The target was an AlpA family phage regulatory protein from Enterobacteriaceae.

Target sequence: MTLKTYPITGHARPRATADFLQISTVTLWRWEKNNPEFPKSIRISKRVSVYDAQEIRQWVKAQSAGLEEVV

Starting antibody Fv: VH: QVQLVQSGAEVKKPGSSVKVSCKASGGSISGYLIHWVRQAPGQGLEWMGEIMRDLRMDDYNQRFKGRVTITADESTSTAYMELSSLRSEDTAVYYCAREQGIEDSYVILIWGQGTLVTVSS VL: DIVMTQTPLSLSVTPGQPASISCRSSQSLEDIEGDTHLHWYLQKPGQSPQLLIYEVSNRLSGVPDRFSGSGSGTDFTLKISRVEAEDVGVYYCMQQTPSGITFGQGTKLEIK

Here is the predicted structure of the unmutated complex.
Amino acid sequence: MTLKTYPITGHARPRATADFLQISTVTLWRWEKNNPEFPKSIRISKRVSVYDAQEIRQWVKAQSAGLEEVV
Amino acid sequence: QVQLVQSGAEVKKPGSSVKVSCKASGGSISGYLIHWVRQAPGQGLEWMGEIMRDLRMDDYNQRFKGRVTITADESTSTAYMELSSLRSEDTAVYYCAREQGIEDSYVILIWGQGTLVTVSS
Amino acid sequence: DIVMTQTPLSLSVTPGQPASISCRSSQSLEDIEGDTHLHWYLQKPGQSPQLLIYEVSNRLSGVPDRFSGSGSGTDFTLKISRVEAEDVGVYYCMQQTPSGITFGQGTKLEIK
């Protein structure tokens, strides 16, 4: 499978989102399940969910910036 | 070709703590999910938890929650696992391992050499 | 937690003969997109575990084609078509699900 650039806006499937984060889809769902601050997927059918790509990118930025915070 | 190099063997008394280090050589831990897995003598593998430091994400096997702390220092490319309130059954080899992409999958691929921790009762 | 059960726990094989290792999970390992996160590792004597097969049947680059994986749902198999001396060690299946990671108990392969 050829990995595509992750969207800046719009929706992305779980595998594309997991690849962007460099994790498995299982880890992606575990993070969503266990972490209230992690972006919630949007269910579009019984077996298909997507993530808002902008939400994912904003979450990544917030998580990285928090490590640099100093009083 | 990344290598995960772990700290040396330790001998501990019951009730104390141990902190094992895992340094990436020839690569990075930045942006990767790092796992800790242990193996008691003559026993199988037991997952302890994971961390991705860049994203401030960690997760623990419930069996160890409360006794284990997994951390990482990106400036030194080093992950750490600290296990407190040691018991004799914590005697094991402790491995760090890095998850990474293979084709269209992510899987635990690169393992450290292991660190023997002996807890004598 | 998902329990992973391997059989046999020990296997003694004459060189050149086949070997087969079974791994059963307490729940289906298929995710909602139809992918199955079941992997096989080999731990050779005195070494760290090494990946052989990922997602049921995909051989890692460099793994000899005498190793093959198959299965679905809760039942999985690792086969070695012709066992060689370098195959000695302990084989583990491993699962990943949202509840975490668990390994089978291991299957020790010895040369007879």
């Amino acid at each position: 499978m050829t990995l595509k650039t992750y969207p800046i806006t719009g929706h992305a499937r779980p595998r594309a989102t997991a690849d962007f984060l460099q994790i498995s889809t299982v880890t992606l769902w575990r993070w969503e399940k266990n972490n209230p601050e992690f972006p919630k997927s949007i269910r579009i059918s019984k077996r298909v969910s997507v993530y808002d790509a902008q939400e994912i990118r904003q979450w990544v930025k917030a998580q990285s910036a928090g490590l640099e915070e100093v009083v | 070709q990344v290598q995960l190099v772990q700290s040396g063997a330790e001998v501990k008394k019951p009730g104390s703590s141990v902190k094992v280090s895992c340094k990436a050589s020839g690569g990075s831990i930045s942006g990767y999910l790092i796992h800790w897995v242990r193996q008691a003598p003559g026993q199988g593998l037991e997952w302890m938890g994971e961390i991705m430091r860049d994203l401030r994400m960690d997760d623990y096997n419930q069996r160890f929650k409360g006794r284990v702390t997994i951390t990482a220092d990106e400036s030194t490319s080093t992950a750490y696992m600290e296990l407190s309130s040691l018991r004799s059954e914590d005697t094991a080899v402790y491995y760090c391992a890095r998850e990474q992409g293979i084709e269209d999958s992510y899987v635990i691929l690169i393992w450290g050499q292991g660190t023997l921790v002996t807890v004598s009762s | 937690d998902i329990v992973m059960t391997q059989t046999p726990l020990s296997l003694s094989v004459t060189p050149g003969q086949p070997a087969s290792i079974s791994c059963r999970s307490s729940q289906s390992l298929e995710d909602i997109e139809g992918d199955t996160h079941l992997h096989w590792y080999l731990q050779k004597p005195g070494q760290s575990p090494q990946l052989l097969i990922y997602e049921v049947s995909n051989r890692l680059s460099g793994v000899p084609d005498r190793f093959s994986g198959s299965g679905s749902g809760t039942d999985f198999t690792l086969k070695i078509s012709r066992v060689e001396a370098e195959d000695v060690g302990v084989y583990y299946c491993m699962q990943q699900t949202p509840s975490g990671i668990t390994f089978g108990q291991g299957t020790k392969l010895e040369i007879k």

All structures and effects on binding described here were computed predictions, and none was measured.

The first variant carried light Q96N in CDR-L3 (numbering is sequential along each chain) and was predicted to bind much more tightly than the start. The glutamine had rested against target Val26. Asparagine, one methylene shorter, kept that contact and added a hydrogen bond to target Arg30. Engaging this arginine probably helped, even though heavy Glu99 lost a hydrogen bond to the backbone of target Ser24 and CDR-H2 lost some packing. This variant became the running best.

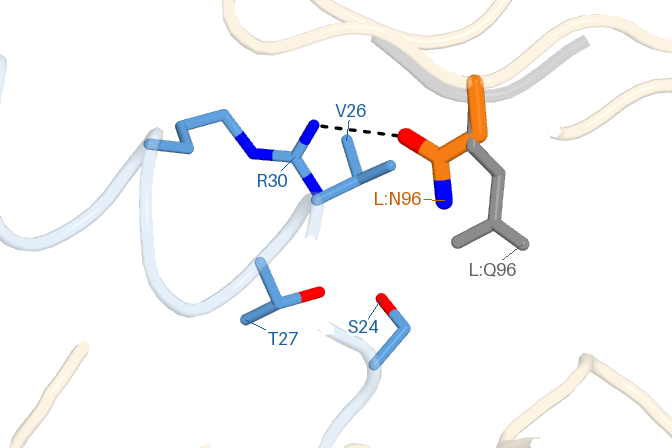
Light Q96N is shown with target Ser24, Val26, Thr27 and Arg30, with the old side chain in gray, the new one in orange and target residues in blue. Each close-up shows one of several predicted models, with close polar atoms joined by dashes; the discussion ignores those that don't recur across predictions.

Combining heavy R53F with light N96V had a negative predicted effect. In CDR-H2, phenylalanine lay against target Leu67 as arginine had. The valine still touched target Val26, but its nonpolar side chain could not hydrogen-bond to target Arg30. That loss was a plausible cause, although the two substitutions were not separated. Neither was kept.

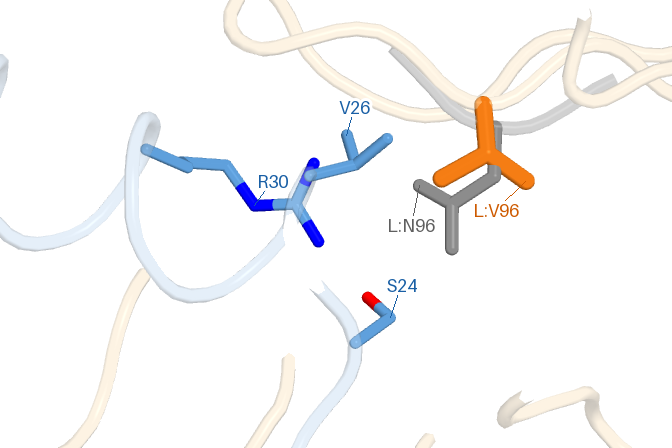
Light N96V is shown with target Ser24, Val26 and Arg30.

With heavy G101K in CDR-H3, the antibody was predicted to bind more tightly than the running best. Glycine had made no lasting contact with the target, whereas the long, positively charged lysine reached target Asp19 and formed a salt bridge. The new pairing apparently outweighed the loss of a salt bridge between heavy Asp59 and target Arg30. The substitution was carried forward.

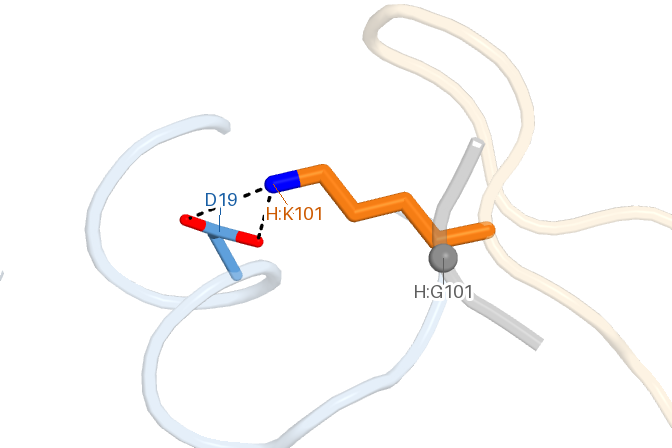
Heavy G101K is shown beside target Asp19.

The next variant paired heavy D54S with light E30V, and predicted binding was essentially unchanged. Heavy residue 54 only grazed the target near Leu67, whether aspartate or serine. The valine removed a salt bridge from light Glu30 to target Arg47, while heavy Met52 gained contact with target Ile23. That salt bridge therefore seemed dispensable, unless the other changes masked its loss. The running best was retained.

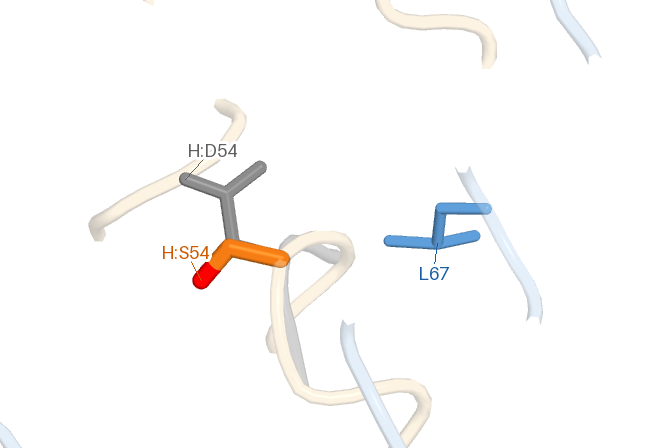
Heavy D54S is shown near target Leu67.

Heavy L55D and heavy R56K, made together in CDR-H2, had a strongly negative predicted effect. Heavy Leu55 had nestled among target Leu21, Trp31, Trp59 and Val60, and both it and heavy Arg56 had hydrogen-bonded to target Gln63. The variant could not be placed reliably on the target, so its contacts were unknown. Burying a carboxylate among hydrophobic groups is costly, which made the aspartate the likelier cause, but the lysine could have contributed. Both were discarded.

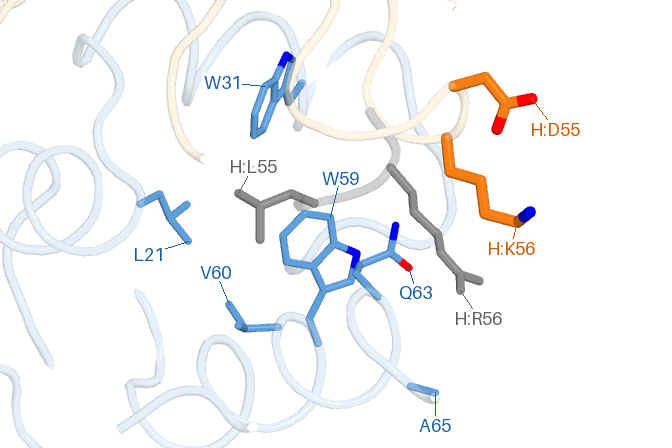
Heavy L55D and R56K are overlaid on the earlier design's pose, with target Leu21, Trp31, Trp59, Val60, Gln63 and Ala65.

A variant with heavy R56S alone was predicted to bind about as tightly as the running best. Arginine had leaned on target Gln63 and hydrogen-bonded to its backbone. Serine gave up the packing but still bonded to that backbone, and it also engaged the same residue through its own main chain. A long, positive side chain thus appeared unnecessary here. The substitution was not adopted.

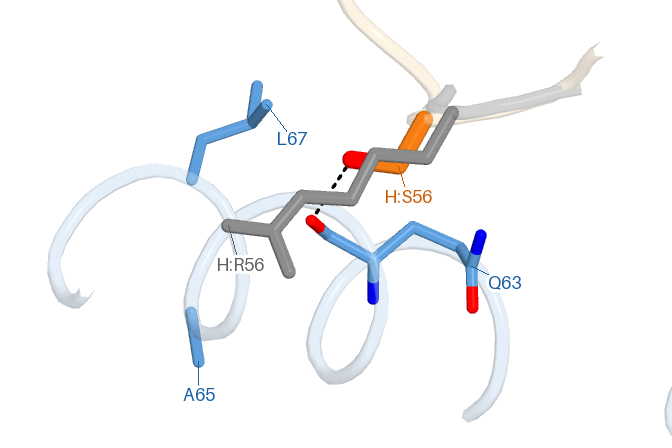
Heavy R56S is shown with target Gln63, Ala65 and Leu67.

The predicted effect of light N96E was neutral. Glutamate preserved the contact with target Val26 but lacked the asparagine's hydrogen bond to target Arg30. Elsewhere, heavy Asp59 regained its salt bridge to that arginine and light His37 bonded to target Thr25, while light Glu33 lost its hold on target Arg13 and Trp29. The hydrogen bond was evidently replaceable, perhaps because a negative charge near the arginine offered an attraction that glutamine and valine could not. Asparagine stayed.

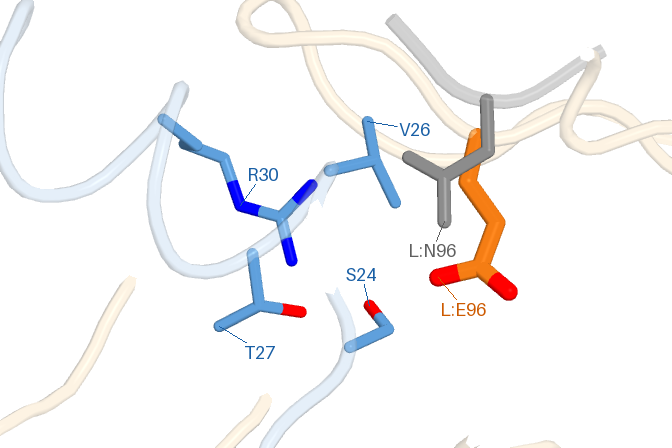
Light N96E is shown with target Ser24, Val26, Thr27 and Arg30.

When heavy R53T was combined with heavy Y106N, the antibody was predicted to bind much more weakly. Heavy residue 53 merely brushed target Leu67 before and after. In CDR-H3, the tyrosine had stretched across target Gln22, Ile23 and Ser24, whereas asparagine lost the first of these and added a hydrogen bond to the backbone of target Ile23. The contacts pointed to the missing ring, though this pair alone could not establish the cause. The variant was set aside.

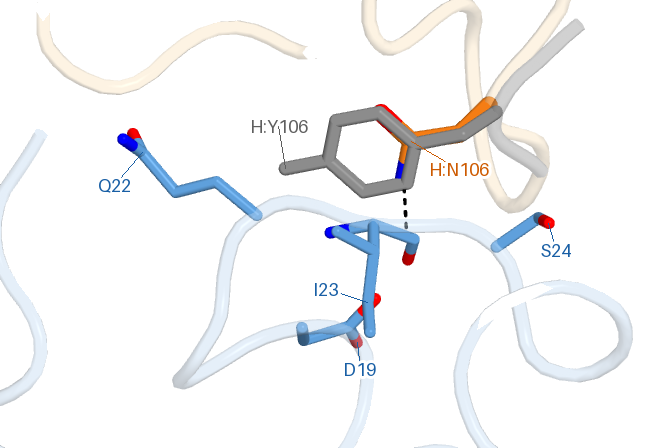
Heavy Y106N, from the double variant, is shown with target Asp19, Gln22, Ile23 and Ser24.

On its own, heavy Y106N had a large negative predicted effect, so it needed no help from heavy R53T to do harm. Asparagine again touched target Ile23 and Ser24, bonded to the backbone of the former, and lost the packing against target Gln22. This target loop appeared to favor a broad aromatic surface over a small amide, even one making a hydrogen bond. The running best kept its tyrosine.

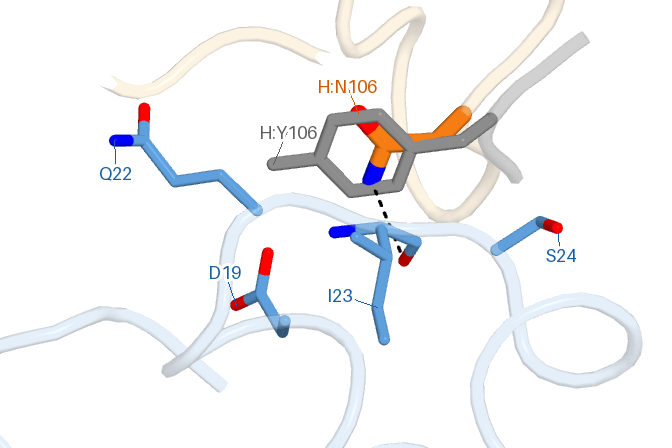
Heavy Y106N alone is shown with target Asp19, Gln22, Ile23 and Ser24.

The light P98F variant was predicted to bind more weakly. This CDR-L3 proline had fitted against Val26, Trp29 and Arg30 on a target helix. Phenylalanine kept only the arginine contact and reached target Lys33 instead, and heavy Asp59 lost a hydrogen bond to target Asn34. The ring was probably too bulky to sit where the compact proline had, and it was not kept.

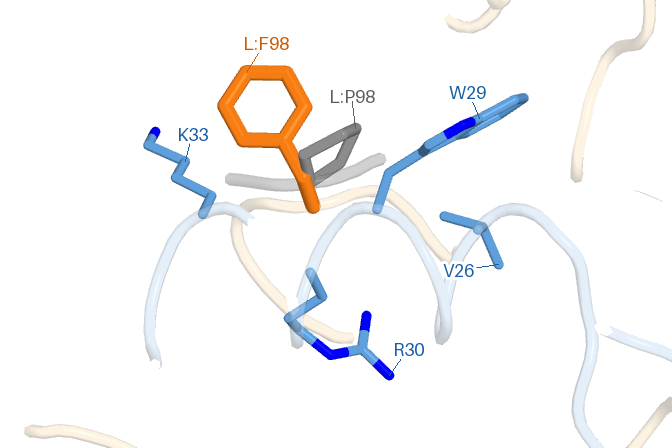
Light P98F is shown with target Val26, Trp29, Arg30 and Lys33.

For light E33D together with light N96L, the predicted effect was strongly negative. In CDR-L1, the glutamate had formed a salt bridge with target Arg13 and lain against target Pro14 and Trp29. The shorter aspartate abandoned these and paired with target Arg15. Leucine kept the contact with target Val26 but offered target Arg30 neither a hydrogen bond nor an opposite charge. Either substitution, or both, could have been responsible, and the running best stood.

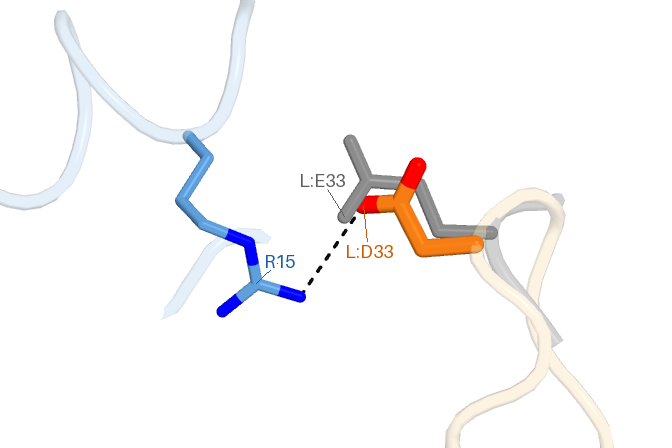
Light E33D is shown with target Arg15, with the old binder overlaid on the new pose.

A variant carrying heavy G31N and heavy E50D was predicted to bind more tightly. In CDR-H1, asparagine made the same main-chain hydrogen bond to target Gln22 as glycine had. At heavy position 50, glutamate had formed a salt bridge with target Arg30 and a hydrogen bond with target Trp31, whereas aspartate scarcely reached the arginine. Although heavy Leu33 gained packing against target Ile23, the contacts did not readily explain the improvement, and neither substitution could be credited alone. Both entered the running best.

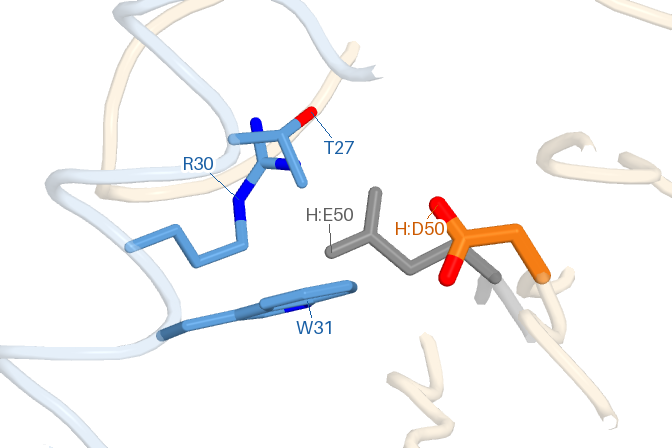
Heavy E50D is shown with target Thr27, Arg30 and Trp31.

Heavy M52L, in CDR-H2, had a negative predicted effect. Leucine lay against target Trp31 just as methionine had, and heavy Tyr106 even gained a hydrogen bond to target Asp19, so the contacts gave no clear reason. Possibly a branched side chain adapted less well to the tryptophan than a flexible, unbranched one. Methionine was retained.

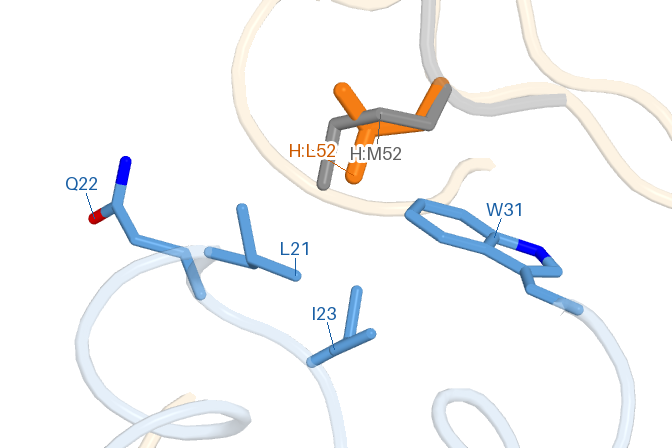
Heavy M52L is shown with target Leu21, Gln22, Ile23 and Trp31.

At the same position, heavy M52K left predicted binding about the same. Lysine preserved the contact with target Trp31, added packing against target Gln22 and Ile23, and hydrogen-bonded to the backbone of target Leu21. Meanwhile, heavy Asn31 lost its bond to target Gln22. The unbranched hydrocarbon stem of lysine may have stood in for methionine, but the added contacts brought no net gain, and the substitution was not carried forward.

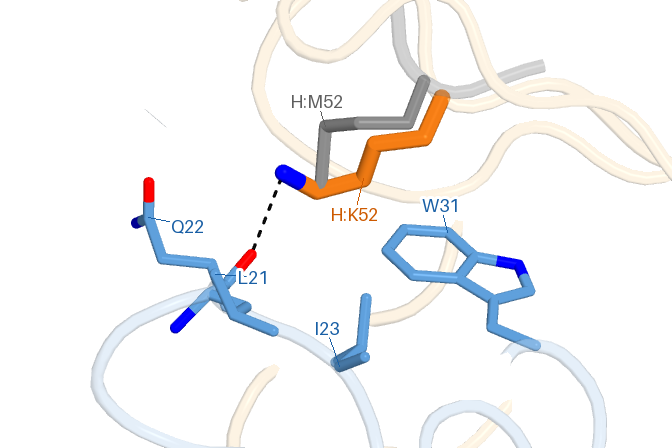
Heavy M52K is shown with target Leu21, Gln22, Ile23 and Trp31.

Light D31S in CDR-L1 made no appreciable difference to predicted binding. Both aspartate and serine rested against target Trp29, suggesting that this contact did not depend on a negative charge. Heavy Asp104 gained a salt bridge to target Arg15 and light Asp35 a hydrogen bond to target Thr25, without overall benefit. The running best stayed as it was.

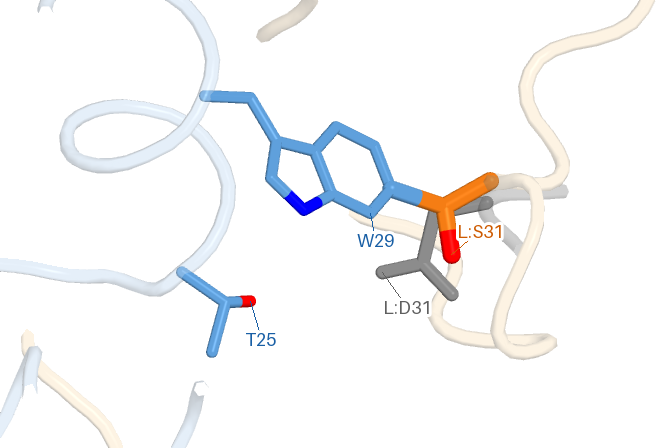
Light D31S is shown with target Thr25 and Trp29.

With heavy N31L and heavy L55I, the antibody was predicted to bind far more weakly. The new leucine at heavy position 31 kept the main-chain hydrogen bond to target Gln22. Isoleucine at heavy position 55 still met target Trp31 and Trp59 but lost target Leu21 and Val60, and it touched target Gln63 without the former hydrogen bond. Neighboring heavy Arg56 also lost its bonds to the backbone of target Ala62 and Gln63. Branching closer to the main chain probably spoiled the fit in the hydrophobic patch, although the isoleucine was not tested alone. The pair was rejected.

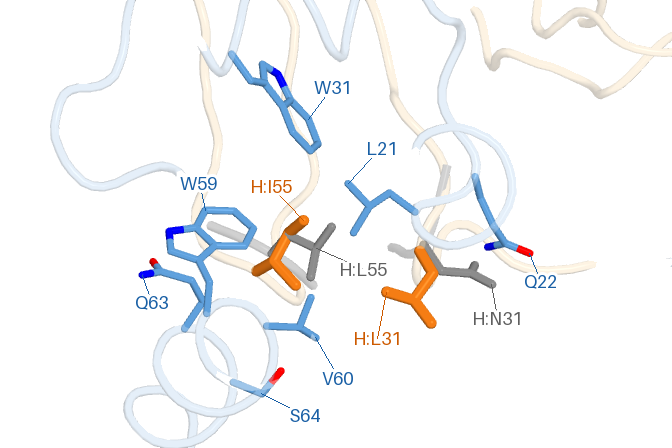
Heavy L55I and N31L are shown with target Leu21, Gln22, Trp31, Trp59, Val60, Gln63 and Ser64.

Light P98V had a neutral predicted effect. Valine kept the proline's packing against target Trp29 and Arg30 and added target Lys33, while losing target Val26 and a main-chain hydrogen bond to the arginine. Unlike phenylalanine, it was compact and stayed on the tryptophan, which may explain why it was tolerated. Proline remained in the running best.

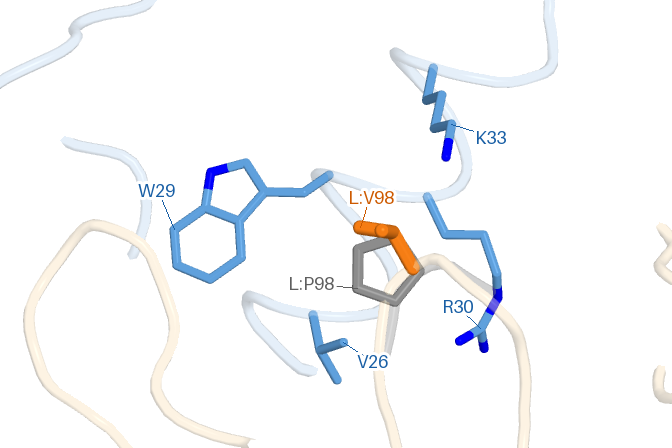
Light P98V is shown with target Val26, Trp29, Arg30 and Lys33.

The light S99D variant was predicted to bind about as well as the running best. Serine had hardly reached target Lys33, and aspartate formed a salt bridge with it, while heavy Leu33 lost contact with target Ile23. Salt bridges at the edge of an interface often add little because water competes for both charges, which may have been the case here. The substitution was not kept.

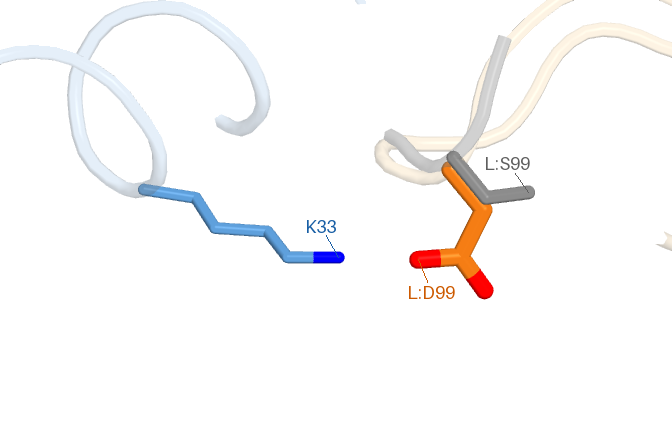
Light S99D is shown beside target Lys33.

The best design overall carried heavy G31N, E50D and G101K together with light Q96N, and it was predicted to bind much more tightly than the start.

Final antibody Fv: VH: QVQLVQSGAEVKKPGSSVKVSCKASGGSISNYLIHWVRQAPGQGLEWMGDIMRDLRMDDYNQRFKGRVTITADESTSTAYMELSSLRSEDTAVYYCAREQKIEDSYVILIWGQGTLVTVSS VL: DIVMTQTPLSLSVTPGQPASISCRSSQSLEDIEGDTHLHWYLQKPGQSPQLLIYEVSNRLSGVPDRFSGSGSGTDFTLKISRVEAEDVGVYYCMQNTPSGITFGQGTKLEIK

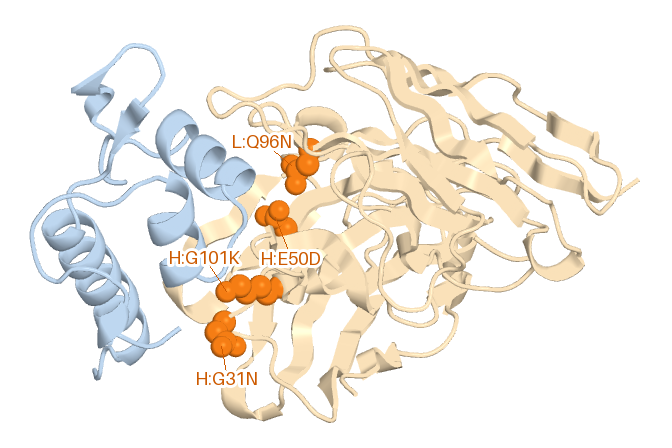
The final complex is shown with the target in pale blue, the binder in pale orange and the side chains that differ from the start as orange spheres.

In the heavy chain, the predictions favored closely fitted packing: leucine at position 55 among target Leu21, Trp31, Trp59 and Val60, and tyrosine at 106 across the target loop from Gln22 to Ser24. They also favored a flexible, unbranched side chain at heavy 52 against target Trp31, and a lysine at heavy 101 to pair with target Asp19. Heavy Asn31 and Asp50 were supported only as a pair.

In the light chain, the predictions favored asparagine or glutamate at position 96, beside target Val26 and Arg30, and a compact proline or valine at 98, against target Trp29. Light Glu33, paired with target Arg13, seemed worth preserving, although it was never changed alone. Heavy 56 and light 31 both accepted serine.

The changes to avoid were a small amide at heavy 106, leucine at heavy 52 and a bulky ring at light 98. Paired substitutions also argued, less directly, against a charged or beta-branched residue at heavy 55 and a nonpolar one at light 96. Salt bridges to target Lys33 and Arg47 appeared to matter little, so the predictions favored securing the fit against the target's tryptophans and its Gln22 loop before adding charges at the periphery.